Side-chain preferences of a helical minibinder against a bacterial VanZ-like protein

The starting design was a 69-residue minibinder whose two helices lay against a largely helical face of a bacterial VanZ-like domain-containing protein. All structures and binding outcomes described here were computed, and none was measured.

Target sequence: MNLPRNRFILLSALWFAGSIYSLLFKAAETAPPPFPHFDKVAHLALFFAQIWLLTKAFRTDNRPIPYRSLMVFALCFALFSECAQAWFTATRTGSLGDVLADLTGAALALFTARAACRPD

Starting binder sequence: MILHVAGLIMILKDVIDDLEDEAEHAEHHDPKRAKMLKKLVKIYTKAHDFVIKVLEKMIEAEIEAHLHQ

Here is the predicted structure of the unmutated complex.
């Protein structure tokens, strides 16, 4: 699969790198979360934004959105990041909830991108 | 983290803009679809406003931390 070459693929790569840093290399927390369940909302939002930017990269070049490939990417990244976090943090109960939030965010982005596309 | 939240605000604006454009396009040909798209616009507009409030809180916390150094 050839990736589009435009500003949205660059933005998606930057977002991806930032997500890796945030998920794996947290600095010590100095402030409380701004609201309850912030960690779940953050997981959802990171994956939503990641997948939305990828859909825009394909749409901007007038290419079809590869829904299956993007959902597979999201699943693989969600599972990988949870395994990596579990290895470093030993939190068992939060891992499934994090994956569900990740996949919900990705699914919402794909649904929204499909809704925004004109039917043929 | 503040950069991610600021980026999310811009991404949500892009989502809203795309949905609004498609809702306007569908309004005369598929009014049922246009109604669904306008509902999505309302949902994402509320999310956009919420994330702005989160960013404001995070900036205030950062300023407060620097004032106490």
């Amino acid at each position: 699969m050839n990736l589009p070459r435009n500003r949205f693929i660059l933005l998606s790569a930057l977002w991806f790198a930032g997500s890796i840093y945030s998920l794996l290399f947290k600095a010590a927390e100095t402030a409380p979360p701004p609201f309850p369940h912030f960690d779940k909302v953050a997981h959802l939002a990171l994956f939503f934004a990641q997948i939305w930017l990828l859909t825009k990269a394909f749409r901007t070049d007038n290419r079809p959105i590869p829904y299956r490939s993007l959902m597979v990417f999201a699943l693989c990244f969600a599972l990988f990041s949870e395994c990596a976090q579990a290895w470093f943090t030993a939190t068992r109960t939060g891992s499934l909830g994090d994956v569900l939030a990740d996949l919900t965010g990705a699914a919402l982005a794909l649904f929204t991108a499909r809704a925004a596309c004109r039917p043929d | 983290m503040i950069l991610h939240v600021a980026g999310l605000i811009m991404i949500l604006k892009d989502v809203i803009d795309d949905l609004e454009d498609e809702a306007e396009h569908a309004e005369h040909h598929d009014p049922k679809r246009a109604k669904m798209l306008k509902k999505l616009v309302k949902i994402y507009t509320k999310a956009h406003d919420f994330v702005i409030k989160v960013l404001e809180k995070m900036i205030e916390a950062e300023i407060e931390a620097h004032l106490h150094q």

On the binder's first helix, Ile11 and Val15 met a hydrophobic patch around target Trp52, Asp14 and Asp18 paired with target Lys56, Asp18 also with Arg59, and Glu22 with Arg118. The second helix ran back from the target's C-terminal tail to its loop at Pro34 and Phe35. Each candidate was made from, and compared with, the best design so far, termed the incumbent.

The first candidate, A65H, ranked about the same as the starting design and was not kept. Neither alanine nor histidine made steady contact with the target from this site, late in the second helix.

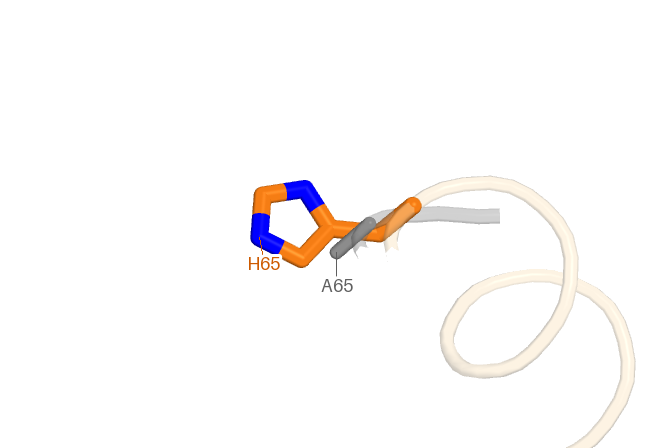
The A65H site, with the old side chain in gray and the new in orange; target residues, otherwise blue, are too distant to be drawn. The close-ups each come from a single predicted structure, whose polar contacts are dashed; a bond that most other predictions lack is treated as absent in the text.

With H25Y, A34H and V54T together, predicted affinity rose, and this candidate became the incumbent. Binder Tyr25 rested against target Arg118 as histidine had, and position 34 stayed out of contact. Thr54 kept valine's contact with target Phe35 and added Pro34, which binder Met58 now also reached. A closer fit to that loop may have helped, although no mutation was isolated.

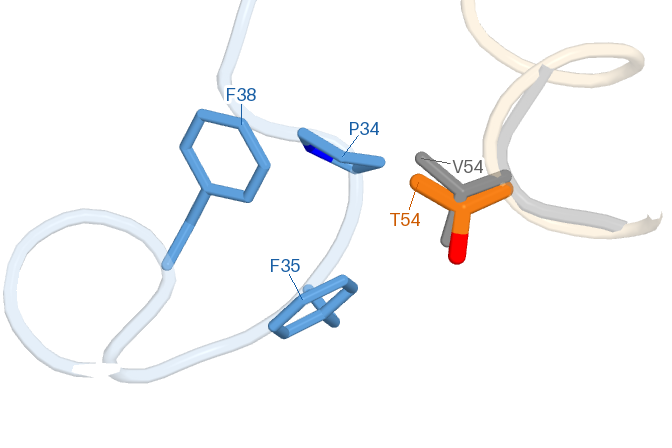
V54T beside target Pro34, Phe35 and Phe38.

The combination of D18E, E22H and E62R ranked far worse. Binder Glu18 preserved the salt bridges to target Lys56 and Arg59, whereas His22 gave up Arg118 and hydrogen-bonded to the Ala116 backbone. Binder Arg62 had no steady partner, and Arg33 lost target Pro119. The longer acid and the histidine may have shifted the binder against the tail, but their shares could not be separated.

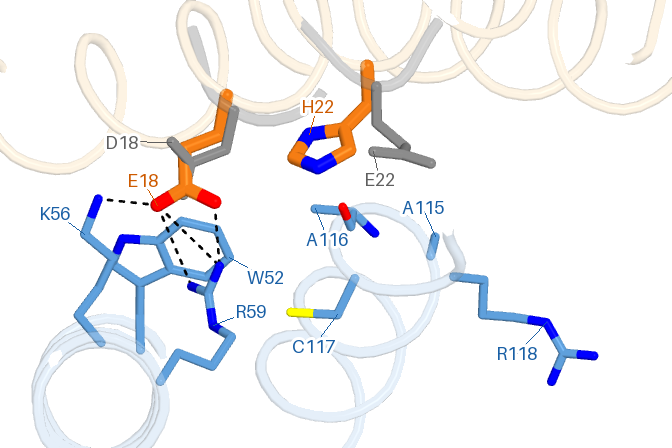
D18E and E22H with target Trp52, Lys56, Arg59, Ala116 and Arg118.

Computed binding went down with L37F. Leucine on the second helix had touched target Ala115, and phenylalanine reached Ala116 as well. Meanwhile, binder Leu19 lost Ala116 and Leu40 lost target Phe111, suggesting that the ring took up room at its neighbours' expense.

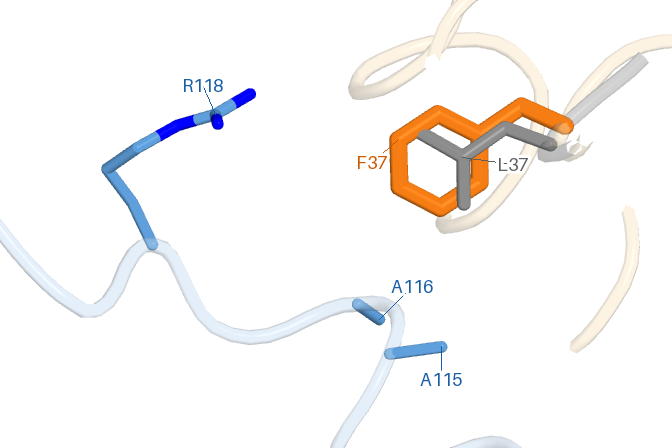
L37F near target Ala115, Ala116 and Arg118.

A candidate carrying H4L, V5A and E22Q came out level in the prediction and was set aside. Binder Leu4 retained target Trp15 and Gly18 but lacked histidine's contact with Leu46 and hydrogen bond to the Ser19 backbone. Position 5 remained out of contact. Gln22 still lay against target Ala116 and Arg118 without the salt bridge, so that charge pair appeared dispensable, unless the other mutations compensated.

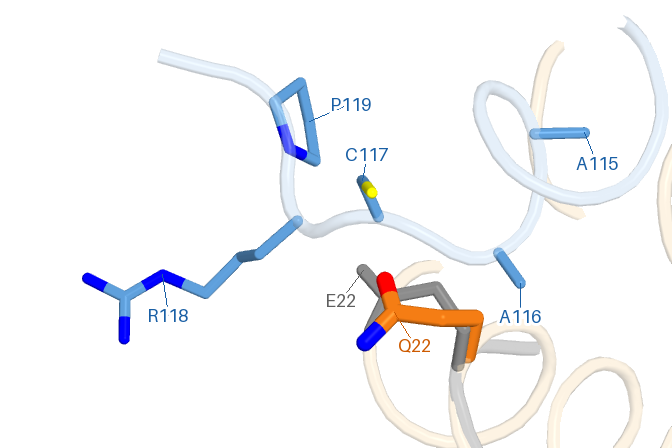
E22Q alongside target residues Ala115 to Pro119.

L19F left predicted affinity essentially unchanged, and the incumbent stood. The ring added target Ala115 to leucine's contacts with Thr112 and Ala116, but binder Glu22, Leu37 and Leu40 lost their contacts with Ala116, Ala115 and Phe111, respectively. The added bulk seemed only to redistribute the packing.

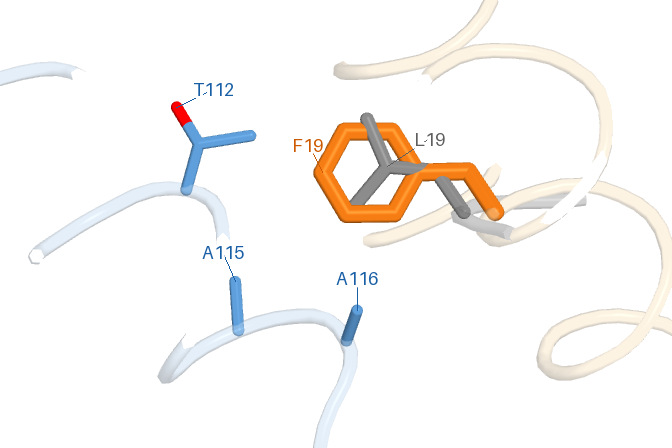
L19F with target Thr112, Ala115 and Ala116.

The R33D candidate ranked worse. Binder Arg33, early in the second helix, had hydrogen-bonded to the backbone of target Ala115 and Cys117 and leaned on Pro119; aspartate kept none of this. Carbonyl oxygens exposed at the end of a helix suit a long, positive hydrogen-bond donor, which probably explains why a short acid fared poorly.

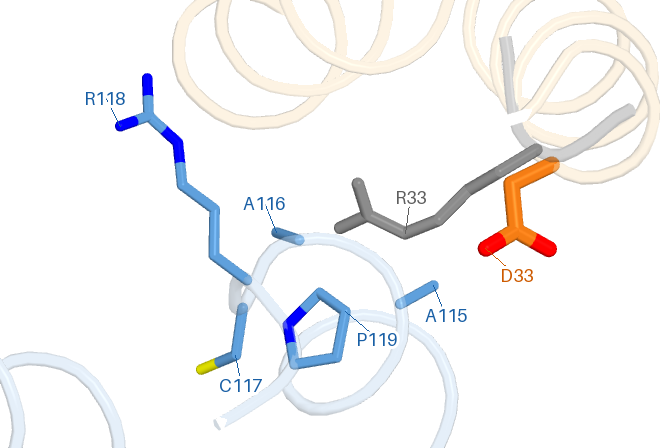
R33D and the target segment from Ala115 to Pro119.

L19F, R33E and A61Q together made the design less likely to bind, by the model. Binder Phe19 again gained target Ala115 while Leu37 and Leu40 lost their contacts, and Gln61 only grazed the target loop from Ala31 to Pro34. Glu33, like aspartate, did not engage the tail. Since L19F alone had been neutral, the loss of arginine was the likeliest cause.

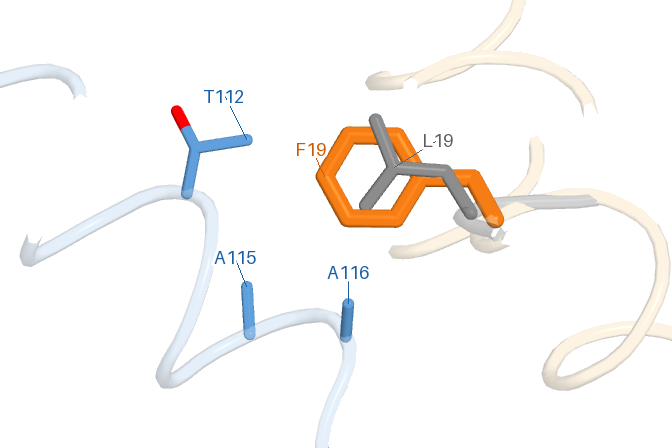
L19F facing target Thr112, Ala115 and Ala116.

For E22K, M58R and E62D, predicted affinity fell sharply. Binder Lys22 lost target Arg118 and brought a positive charge close to Arg59, Arg58 lost methionine's contact with target Pro34, and position 62 remained free. Binder Asp18 and Tyr25 also parted from Trp52 and Arg118, respectively. New contacts from binder His4 and Arg33 did not compensate. Both charge repulsion and lost loop packing plausibly contributed.

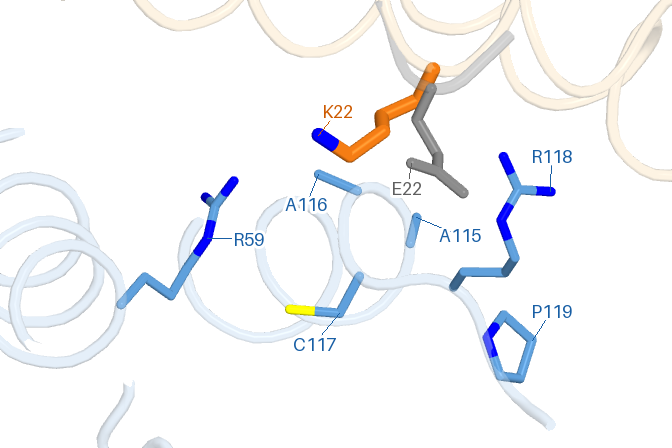
E22K with target Arg59, Ala116 and Arg118.

H4N came out ahead in the prediction and was carried forward. Near the start of the first helix, histidine had touched target Trp15, Gly18 and Leu46 and bonded to the Ser19 backbone. Asparagine kept Leu46 and hydrogen-bonded to Ser22 instead. A compact, well-placed polar group apparently suited this site better than broader contact did.

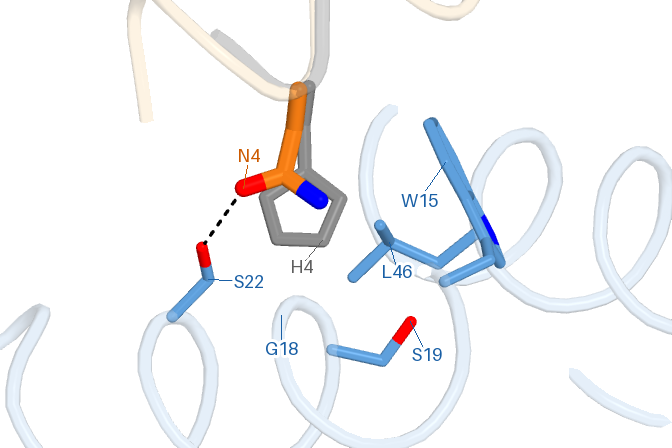
H4N among target Trp15, Gly18, Ser19, Ser22 and Leu46.

When A26T, H48R and A65H were combined, computed binding went down. None of these binder positions had a steady target contact before or after. Binder Arg33 lost target Pro119, but the contacts offered no clear explanation.

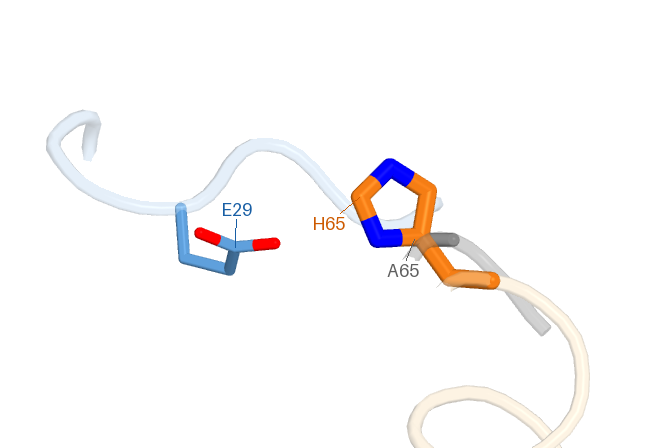
A65H near target Glu29.

R33K ranked on a par with the incumbent, which kept its arginine. Lysine preserved the hydrogen bonds to the backbone of target Ala115 and Cys117, while binder Tyr25 took over the contact with Pro119. This supported the inference that the site favors a long, positive donor.

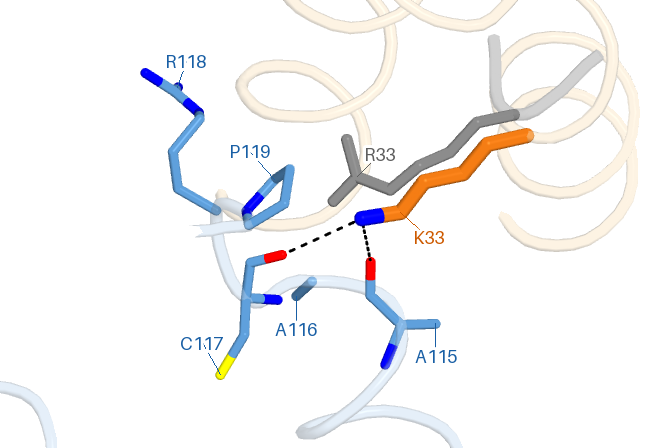
R33K beside target Ala115, Cys117 and Pro119.

With V51A, the design was more likely to bind, by the model, and it became the incumbent. Neither residue at this second-helix position steadily touched the target, yet binder Glu62 gained a hydrogen bond to target Thr30. Alanine is smaller and favors helices more than valine does, so it may have let the helix settle against the loop, an indirect effect that the contacts could not establish.

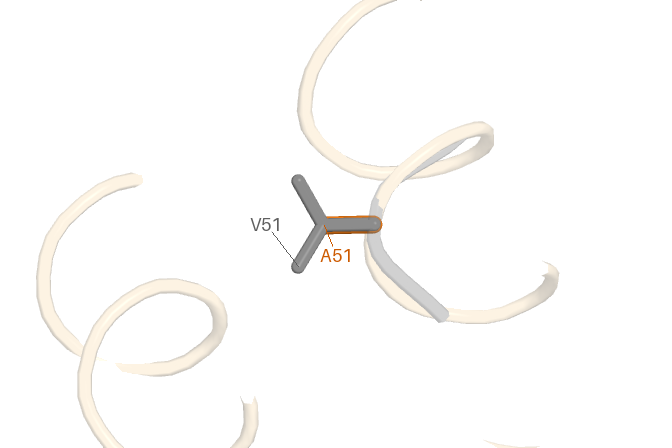
The V51A site, with no target residue close enough to be drawn.

The candidate bearing L12F, E22P and A65I came out behind in the prediction. Binder Phe12 settled against target Phe48, which leucine had only brushed, and Ile11 shifted from target Trp15 to Phe48. Pro22 and Tyr25 lost target Arg118, Arg33 lost Pro119, and Ile65 lacked the contact with Thr30 that alanine had by then acquired. Proline interrupts helical hydrogen bonding and was a reasonable suspect, though it was not tested alone.

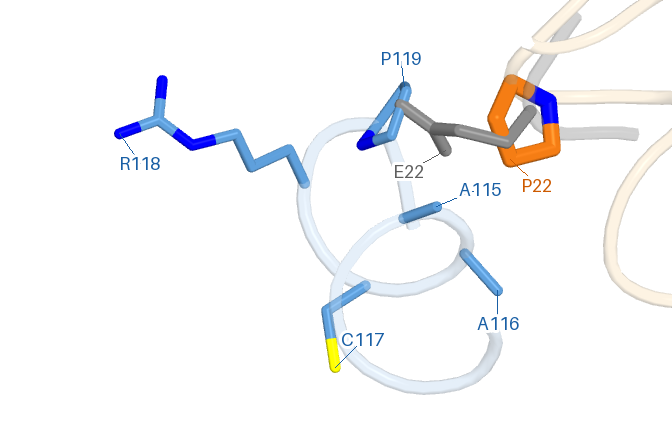
E22P next to target residues Ala115 to Pro119.

R33K, now in the Ala51 background, again left computed binding about where it was and was not adopted. The hydrogen bonds to the backbone of target Ala115 and Cys117 persisted. Lysine did not reach Pro119, and binder Met36 lost Ala115, suggesting that those contacts were secondary.

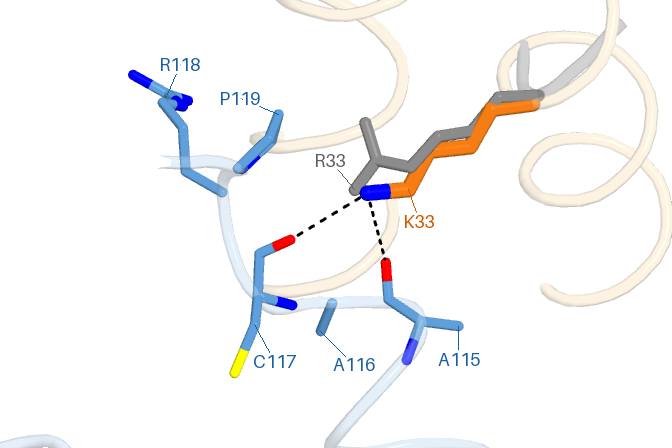
R33K with the target stretch from Ala115 to Pro119.

Predicted affinity fell with N4Q. Glutamine still hydrogen-bonded to target Ser22 and added a bond to the Gly18 backbone, but lay against Trp15 and Gly18 instead of Leu46. Far along the binder, Glu62 lost its bond to target Thr30. The Ser22 bond alone thus seemed insufficient, and asparagine's shorter reach probably mattered.

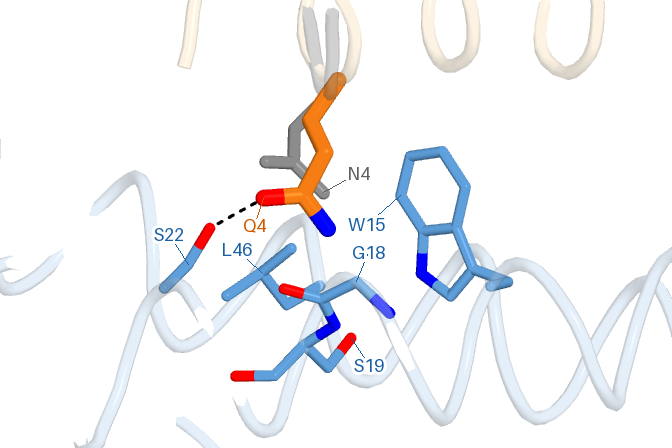
N4Q among target Trp15, Gly18, Ser22 and Leu46.

A candidate combining V5I with the reversions Y25H and T54V ranked worse. Binder Ile5 had no steady partner, and His25 stayed on target Arg118, adding a hydrogen bond. Val54 held target Phe35 but lost Pro34, while binder Asn4 lost Leu46 and Glu62 lost Thr30. The result agreed with a benefit from Tyr25, Thr54 or both, without distinguishing them.

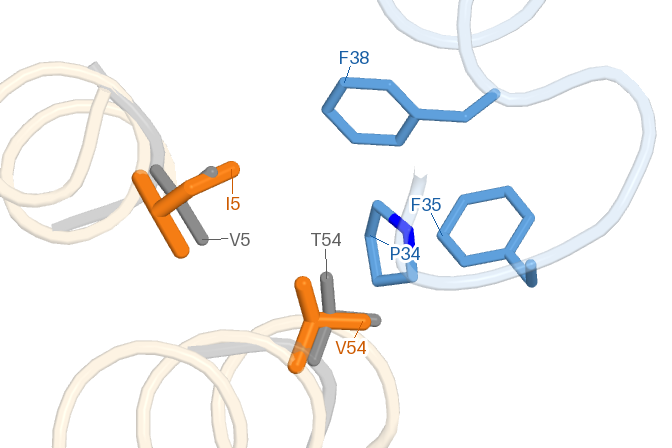
T54V and V5I, shown with target Pro34, Phe35 and Phe38.

N4L lowered computed binding. Leucine, whose side chain cannot hydrogen-bond, exchanged target Ser22 and Leu46 for Trp15 and Gly18, and binder Met36 lost target Ala115. Histidine, glutamine and leucine had all leaned toward Trp15 and Gly18, which suggested that asparagine's placement between Ser22 and Leu46 was the better fit.

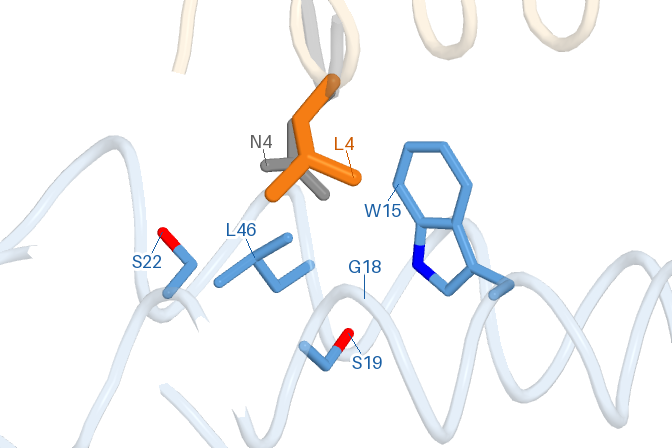
N4L with target Trp15, Gly18, Ser22 and Leu46.

The best design overall carried H4N, H25Y, A34H, V51A and V54T. It ranked far better than the starting design, and its interface was predicted with confidence.

Final binder sequence: MILNVAGLIMILKDVIDDLEDEAEYAEHHDPKRHKMLKKLVKIYTKAHDFAIKTLEKMIEAEIEAHLHQ

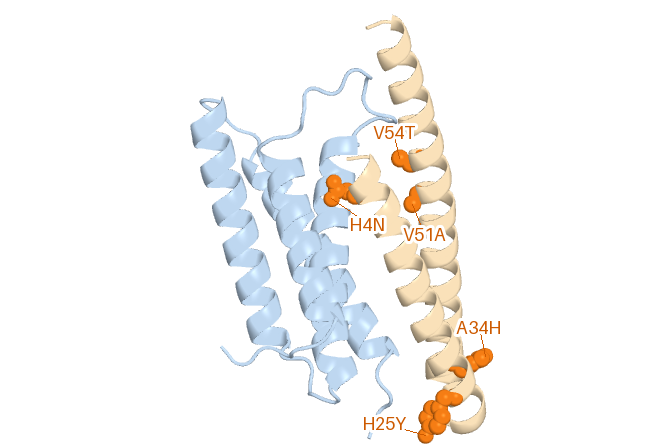
The whole final complex, with the target in pale blue, the binder in pale orange and the side chains that differ from the start as orange spheres.

Taken together, the predictions favored a hydrophobic core with polar anchors. Binder Ile11, Val15, Leu19 and Tyr44 covered the target surface around Phe48, Trp52 and Thr112, while Asp14 and Asp18 met the basic patch of Lys56 and Arg59, although most of these positions were never varied. The clearest preferences were for asparagine at binder position 4, facing target Ser22 and Leu46, and arginine or lysine at 33, bonding to the backbone of the target's tail. Glutamate, or apparently glutamine, suited position 22 beside target Arg118. Alanine was favored over valine at 51, and the best design placed Thr54 and Met58 on target Pro34 and Tyr25 on Arg118, though their individual contributions remained unresolved.

The predictions argued against an acid at binder position 33, phenylalanine at 37 and the larger side chains tried at 4, while extra bulk at 19 brought no gain. On the weaker evidence of combined mutations, they also disfavored lysine, histidine or proline at 22, glutamate at 18 and arginine at 58.